Student: The target is a helix-turn-helix ArsR-type domain-containing protein from Pseudomonadota: MTETHQPCCTELPEMSSEQLARLASLFRLLGDEGRLKLVMACIDAPQPVCCLSEISGMSQPLTSHHLRGLREARILKSSRRGKQVLYELDDHHIRHVVLDLASHVLEPCD

The starting nanobody is: EVQLVESGGGLVQPGGSLRLSCAASGFTFSSKYVIGWVRRAPGKGEELVAYIQLGDGETWYADSVKGRFTISADISKNTAYLQMNSLRVEDTAVYYCARMDDYDGYFGEFQYWGQGTLVTVSS

Computed backbone of the complex, before any changes:
Amino acid sequence: MTETHQPCCTELPEMSSEQLARLASLFRLLGDEGRLKLVMACIDAPQPVCCLSEISGMSQPLTSHHLRGLREARILKSSRRGKQVLYELDDHHIRHVVLDLASHVLEPCD
Amino acid sequence: EVQLVESGGGLVQPGGSLRLSCAASGFTFSSKYVIGWVRRAPGKGEELVAYIQLGDGETWYADSVKGRFTISADISKNTAYLQMNSLRVEDTAVYYCARMDDYDGYFGEFQYWGQGTLVTVSS
């Protein structure tokens, strides 16, 4: 690590214990392969449960249960279009984290 | 108006059995609904344990309970059940019954929840 003396003190966001616990919970939610597939399926556009079920290979009730957890954690948000409920990324902070980690995994070790 | 009332929880030794019931009122069981059991334990968060799709009788179980728990529904009694066998200490949790709606292929979330019933597995 070659971090300079000055930036480490001024760049770290202040977070309470409670805020850190919530952040850790977000990473635990994303650490499930099924939930991660759902989040990645929402990268480009809002999606209904039936499409998310097909993409993930999980049943519609299981998919909907995971989507509820992701929505409560503000990883996804939902909206109504007619009779359908659509899910999409809550904001592009989540998008950036997921895509950056995916890029890290896909890059060669060279 | 829509109510789900769980019962059958209690204290049981490891290896024992319990049968939970979920009596519904304010609506009638029909092909439009999925009934699920969700449990919450300290440090483990929320886990969907099992569900039954009332339209075709399809059931699903989490890997943690597969082979030990059985979900069923009696349409005539408007009641769902969770038979829990070979109970382990890690099954200790509050168990909630919940209803998900499927209107013409539009699935919602589990929207209606009971009050929960406590299951304690301890020697």

How does it sit?

Tutor: Every structure and outcome here is computed, with no binding measurements behind it. Numbering is sequential along each chain. The nanobody covers a target helix, with V34, Y51 and M100 around target P61, L48 and W60 against L62, and V38, L48 and F110 against H65. Binder E46 and E109 form salt bridges with target R68 and R71, respectively.

Student: What do M100->H and G108->H do?

Tutor: They are predicted to impair binding severely. In CDR3, M100 rests against target P61 and S64, and the G108 backbone hydrogen-bonds to S64. Polar rings may fit poorly there, but the variant has no reliable pose to confirm this.

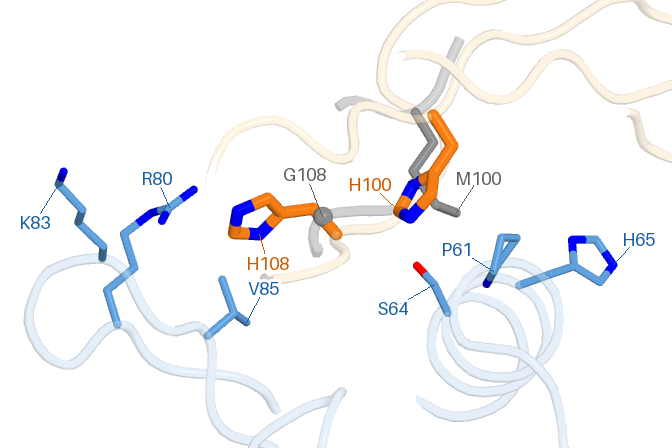
M100->H and G108->H near target P61, S64 and H65, with old side chains gray, new ones orange and target residues blue. Throughout, dashed lines are the polar contacts of just the one model drawn; only those that persist from model to model count as bonds in the text.

Student: And D56->S with M100->D?

Tutor: This variant is far less likely to bind, by the model, and its placement is uncertain. D56 in CDR2 has no steady target contact, so I suspect the cost of burying a charge where M100 meets target P61.

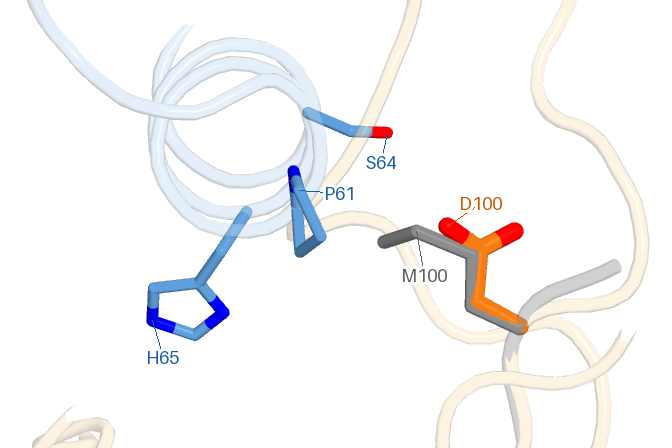
M100->D beside target P61, S64 and H65, overlaid on the earlier design's pose.

Student: Suppose M100->D comes with F107->Y instead?

Tutor: A much weaker binder is expected again. CDR3's F107 lies against target Q60, but the tyrosine cannot be placed with confidence. Both variants share D100, which strengthens my suspicion without isolating it.

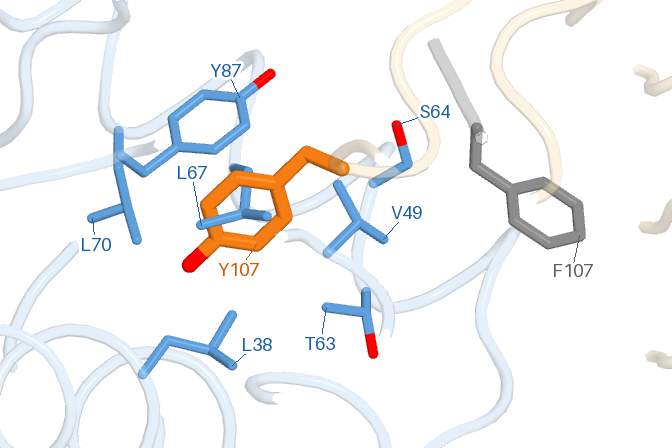
F107->Y with target V49, T63 and S64, overlaid on the earlier design's pose.

Student: What about G105->M and E109->D in CDR3?

Tutor: They are predicted to diminish binding sharply, leaving no dependable pose. G105 only grazes target Q60, whereas E109 lies along target R68, pairs with R71 and hydrogen-bonds to Y87. Aspartate keeps the charge but is one carbon shorter, so it may not reach.

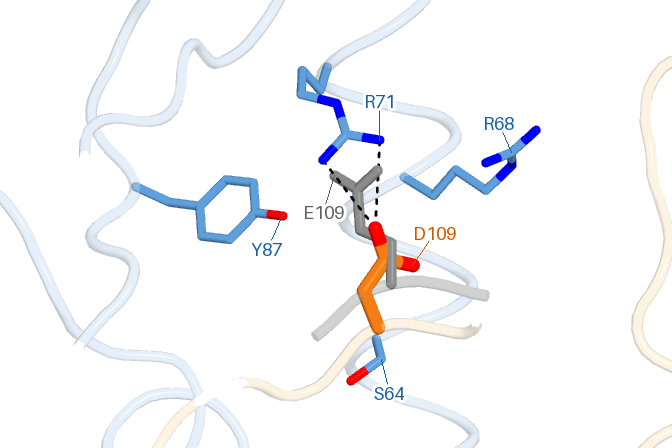
E109->D with target R68, R71 and Y87.

Student: How do Y51->L and E109->I fare?

Tutor: By the model, binding becomes far less likely. Y51 in CDR2 touches target P61 and hydrogen-bonds to S59. The new contacts are unclear, but neither replacement side chain can form hydrogen bonds or salt bridges.

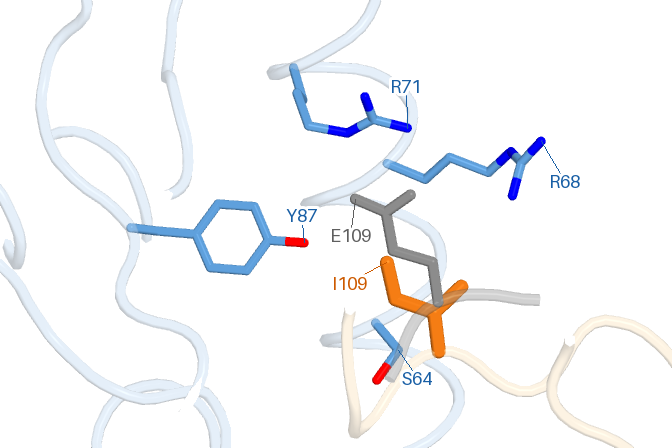
E109->I with target R68, R71 and Y87.

Student: And Y106->R with F110->L?

Tutor: This CDR3 pair is predicted to impair binding. Y106 leans on target K83 and Q84, and F110 on H65. Arginine might be repelled by K83, and leucine lacks a ring to lay against H65, though without a trustworthy pose these are guesses.

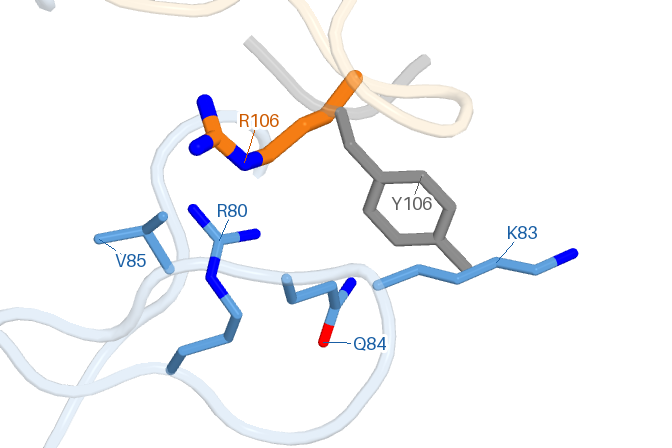
Y106->R near target R80, K83 and Q84.

Student: What happens with Y106->F and E109->D?

Tutor: The variant is expected to be a weaker binder, with no settled pose. Phenylalanine keeps the ring that meets target K83 and Q84, so shortening the acid that reaches R71 and Y87 seems the likelier cause.

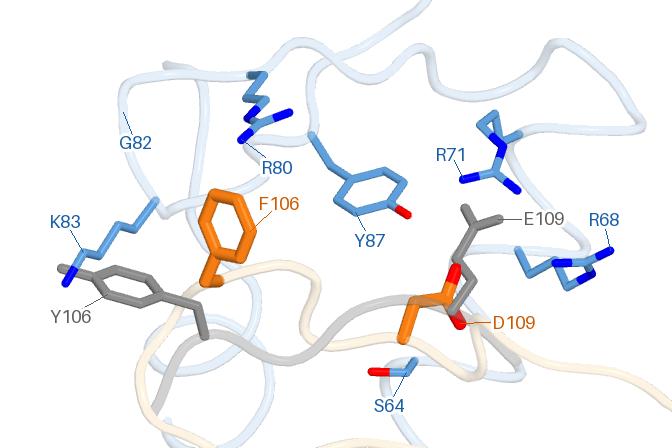
Y106->F and E109->D with target R71, K83 and Y87.

Student: What about F107->G and F110->T?

Tutor: Predicted binding is about unchanged, so the start remains the incumbent. The pose shifts: G107 brushes target K83 and V85 instead of Q60, and T110 has no steady contact. Binder E46 leaves target H65 and M100 leaves S64, while L48 gains a backbone hydrogen bond with H65. The rearrangement may offset losing both rings.

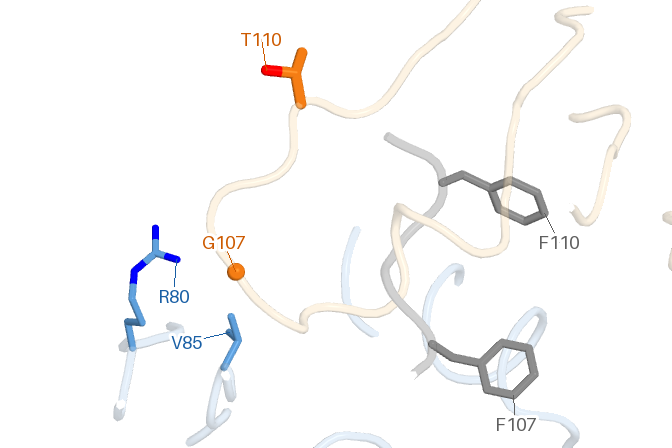
F107->G and F110->T with target R80 and V85, the old binder overlaid on the new pose.

Student: And Y51->E with Y106->R?

Tutor: Together they are predicted to diminish binding greatly. Charged side chains replace the rings at target S59 and P61 and at K83 and Q84. Lost packing is plausible, though no clear pose emerges.

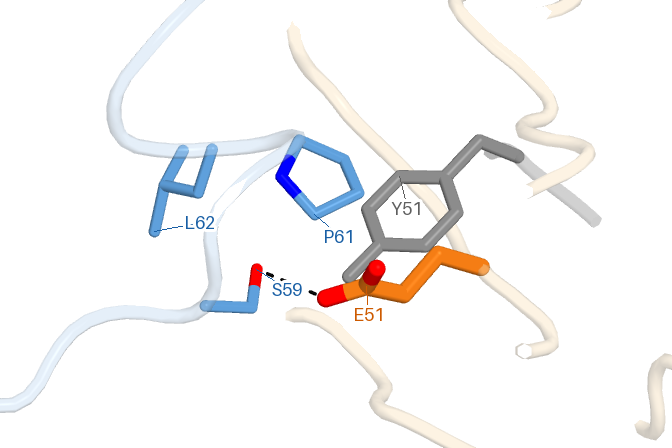
Y51->E beside target S59, P61 and L62.

Student: What do V34->M and Y51->W give?

Tutor: A far weaker binder is expected. V34 in CDR1 and Y51 both touch target P61. The new arrangement is uncertain, but larger side chains could crowd the proline, and tryptophan lacks the hydroxyl suited to target S59.

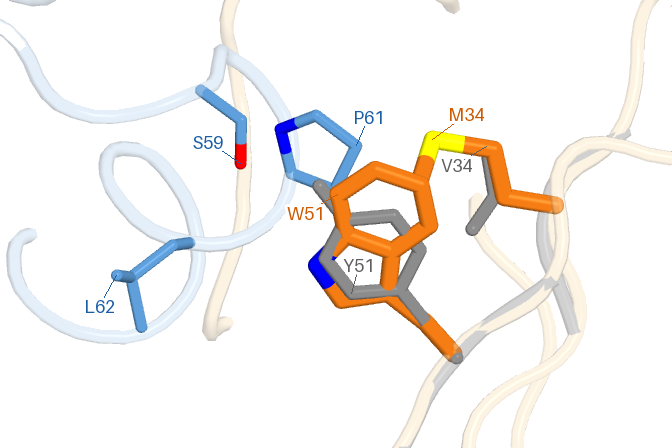
V34->M and Y51->W near target S59, P61 and L62, overlaid on the earlier design's pose.

Student: How about D56->N with F107->Y?

Tutor: These mutations are predicted to improve binding, making this variant the incumbent. Y107 touches target P61 as well as Q60, and binder E46 no longer sits near the like-charged target E72. Position 56 has no steady contact before or after. Either mutation could be responsible.

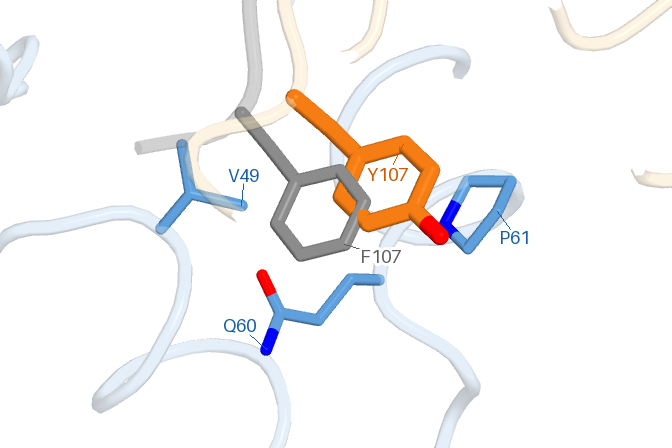
F107->Y with target V49, Q60 and P61.

Student: From there, what do G55->K and Y107->F do?

Tutor: They are predicted to boost binding, and both carry forward. F107 keeps the contacts with target Q60 and P61, so the hydroxyl looks dispensable. Position 55 in CDR2 makes no steady contact either way. This incumbent differs from the start only by K55 and N56, so that pair carries the net gain, although its contacts do not explain why.

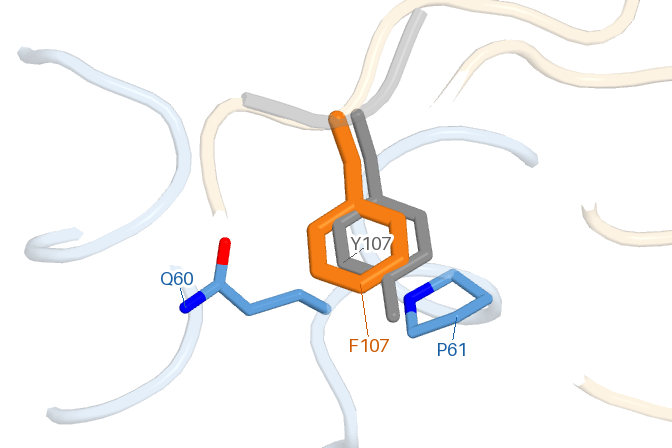
Y107->F beside target Q60 and P61.

Student: And M100->L with Y106->H?

Tutor: This variant is more likely to bind, by the model, and becomes the incumbent. L100 still meets target P61 and S64, while H106 keeps Q84 but loses K83. Binder E109 adds packing against target R71 and Y87. At target H65, L48 gains a backbone hydrogen bond and E46 loses contact. Leucine, hydrophobic but less flexible than methionine, may seat the loop better, though its effect is not isolated.

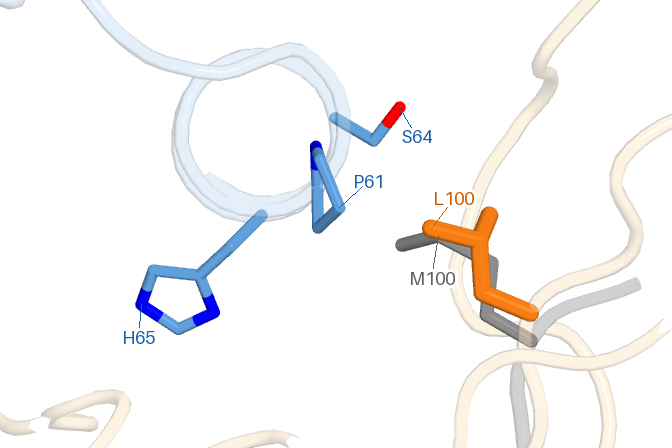
M100->L beside target P61, S64 and H65.

Student: What about H106->Y and F107->Y?

Tutor: Binding is predicted to stay about level, so the incumbent stands. Y106 regains target K83 alongside Q84. Y107 keeps Q60 and P61 but lacks the contact that the incumbent's F107 makes with target V49. These rings may be interchangeable, or their effects may cancel.

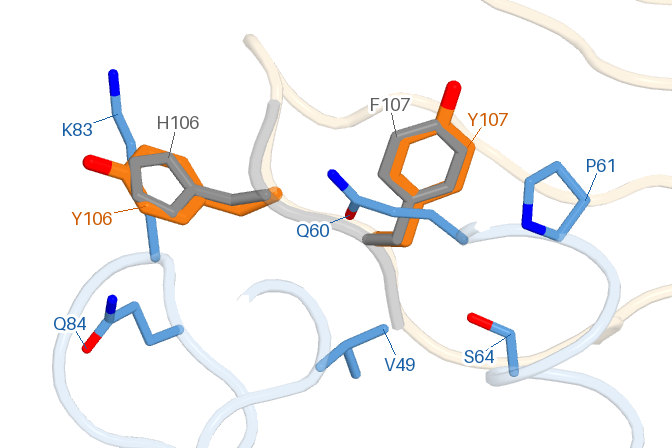
H106->Y and F107->Y with target V49, Q60, P61, K83 and Q84.

Student: How do G108->I and E109->M fare?

Tutor: They are predicted to impair binding heavily, and the pose is unreliable. Isoleucine may crowd the spot where the G108 backbone bonds to target S64, and methionine cannot reproduce glutamate's polar links to R71 and Y87.

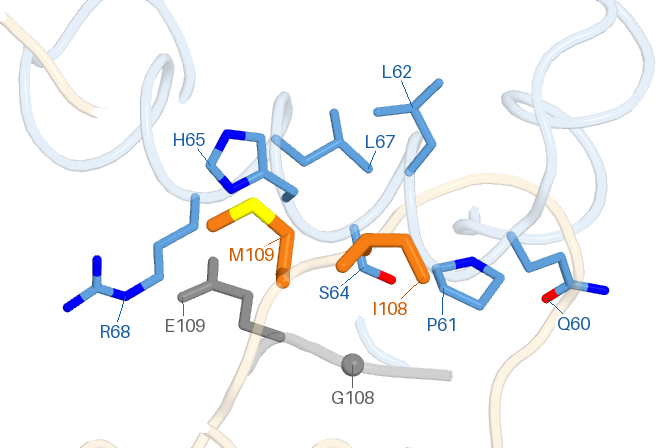
G108->I and E109->M near target S64 and R68, overlaid on the earlier design's pose.

Student: And V34->I with Y51->I?

Tutor: That variant is much less likely to bind, by the model. Its contacts cannot be read confidently, but isoleucine cannot supply Y51's hydrogen bond to target S59, and both mutations may disturb the fit around P61.

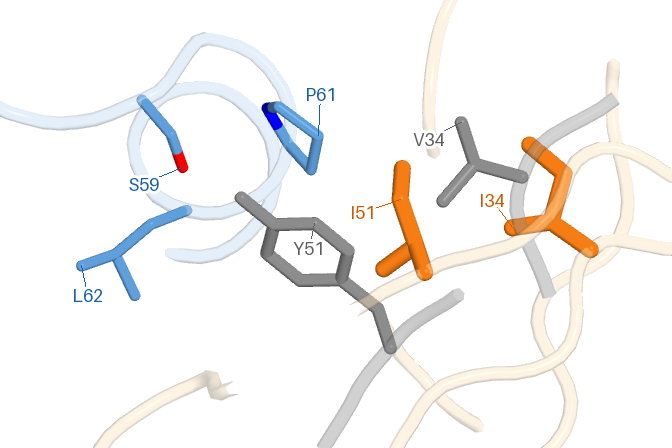
V34->I and Y51->I beside target S59, P61 and L62.

Student: Which design comes out best overall?

Tutor: The one carrying G55->K, D56->N, M100->L and Y106->H. It is expected to be a much stronger binder than the start, although its predicted interface is only moderately confident.

Its sequence is: EVQLVESGGGLVQPGGSLRLSCAASGFTFSSKYVIGWVRRAPGKGEELVAYIQLKNGETWYADSVKGRFTISADISKNTAYLQMNSLRVEDTAVYYCARLDDYDGHFGEFQYWGQGTLVTVSS

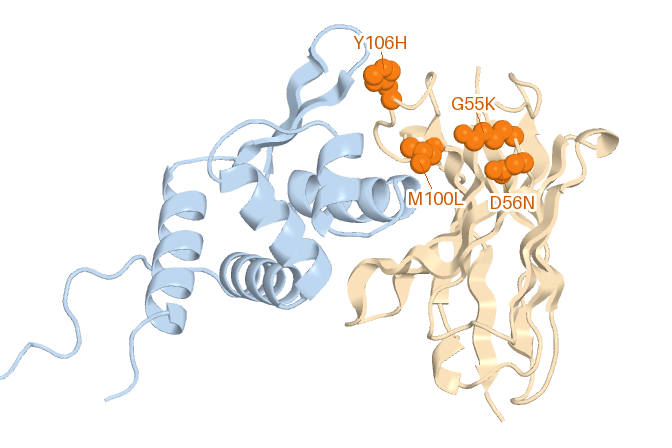
The whole final complex, with the target pale blue, the binder pale orange and side chains that differ from the start as orange spheres.

Student: So what does this target want from a binder?

Tutor: The predictions favor hydrophobic packing along target P61, L62 and H65, supplied by binder V34, V38, L48, W60 and L100. Around it they favor polar links: Y51 to target S59, the G108 backbone to S64, E46 to R68, and a full-length glutamate at 109 to R71 and Y87. They also favor K55 with N56, without steady contact. Positions 106 and 107 accept more than one kind of ring, and the rings at 107 and 110 can go together with a shift in pose.

They disfavor aspartate or histidine at 100, arginine at 106, bulk at 34 or 108, and the tested replacements for Y51 and E109. Since those mutations all come in pairs, each warning about a single position remains an inference.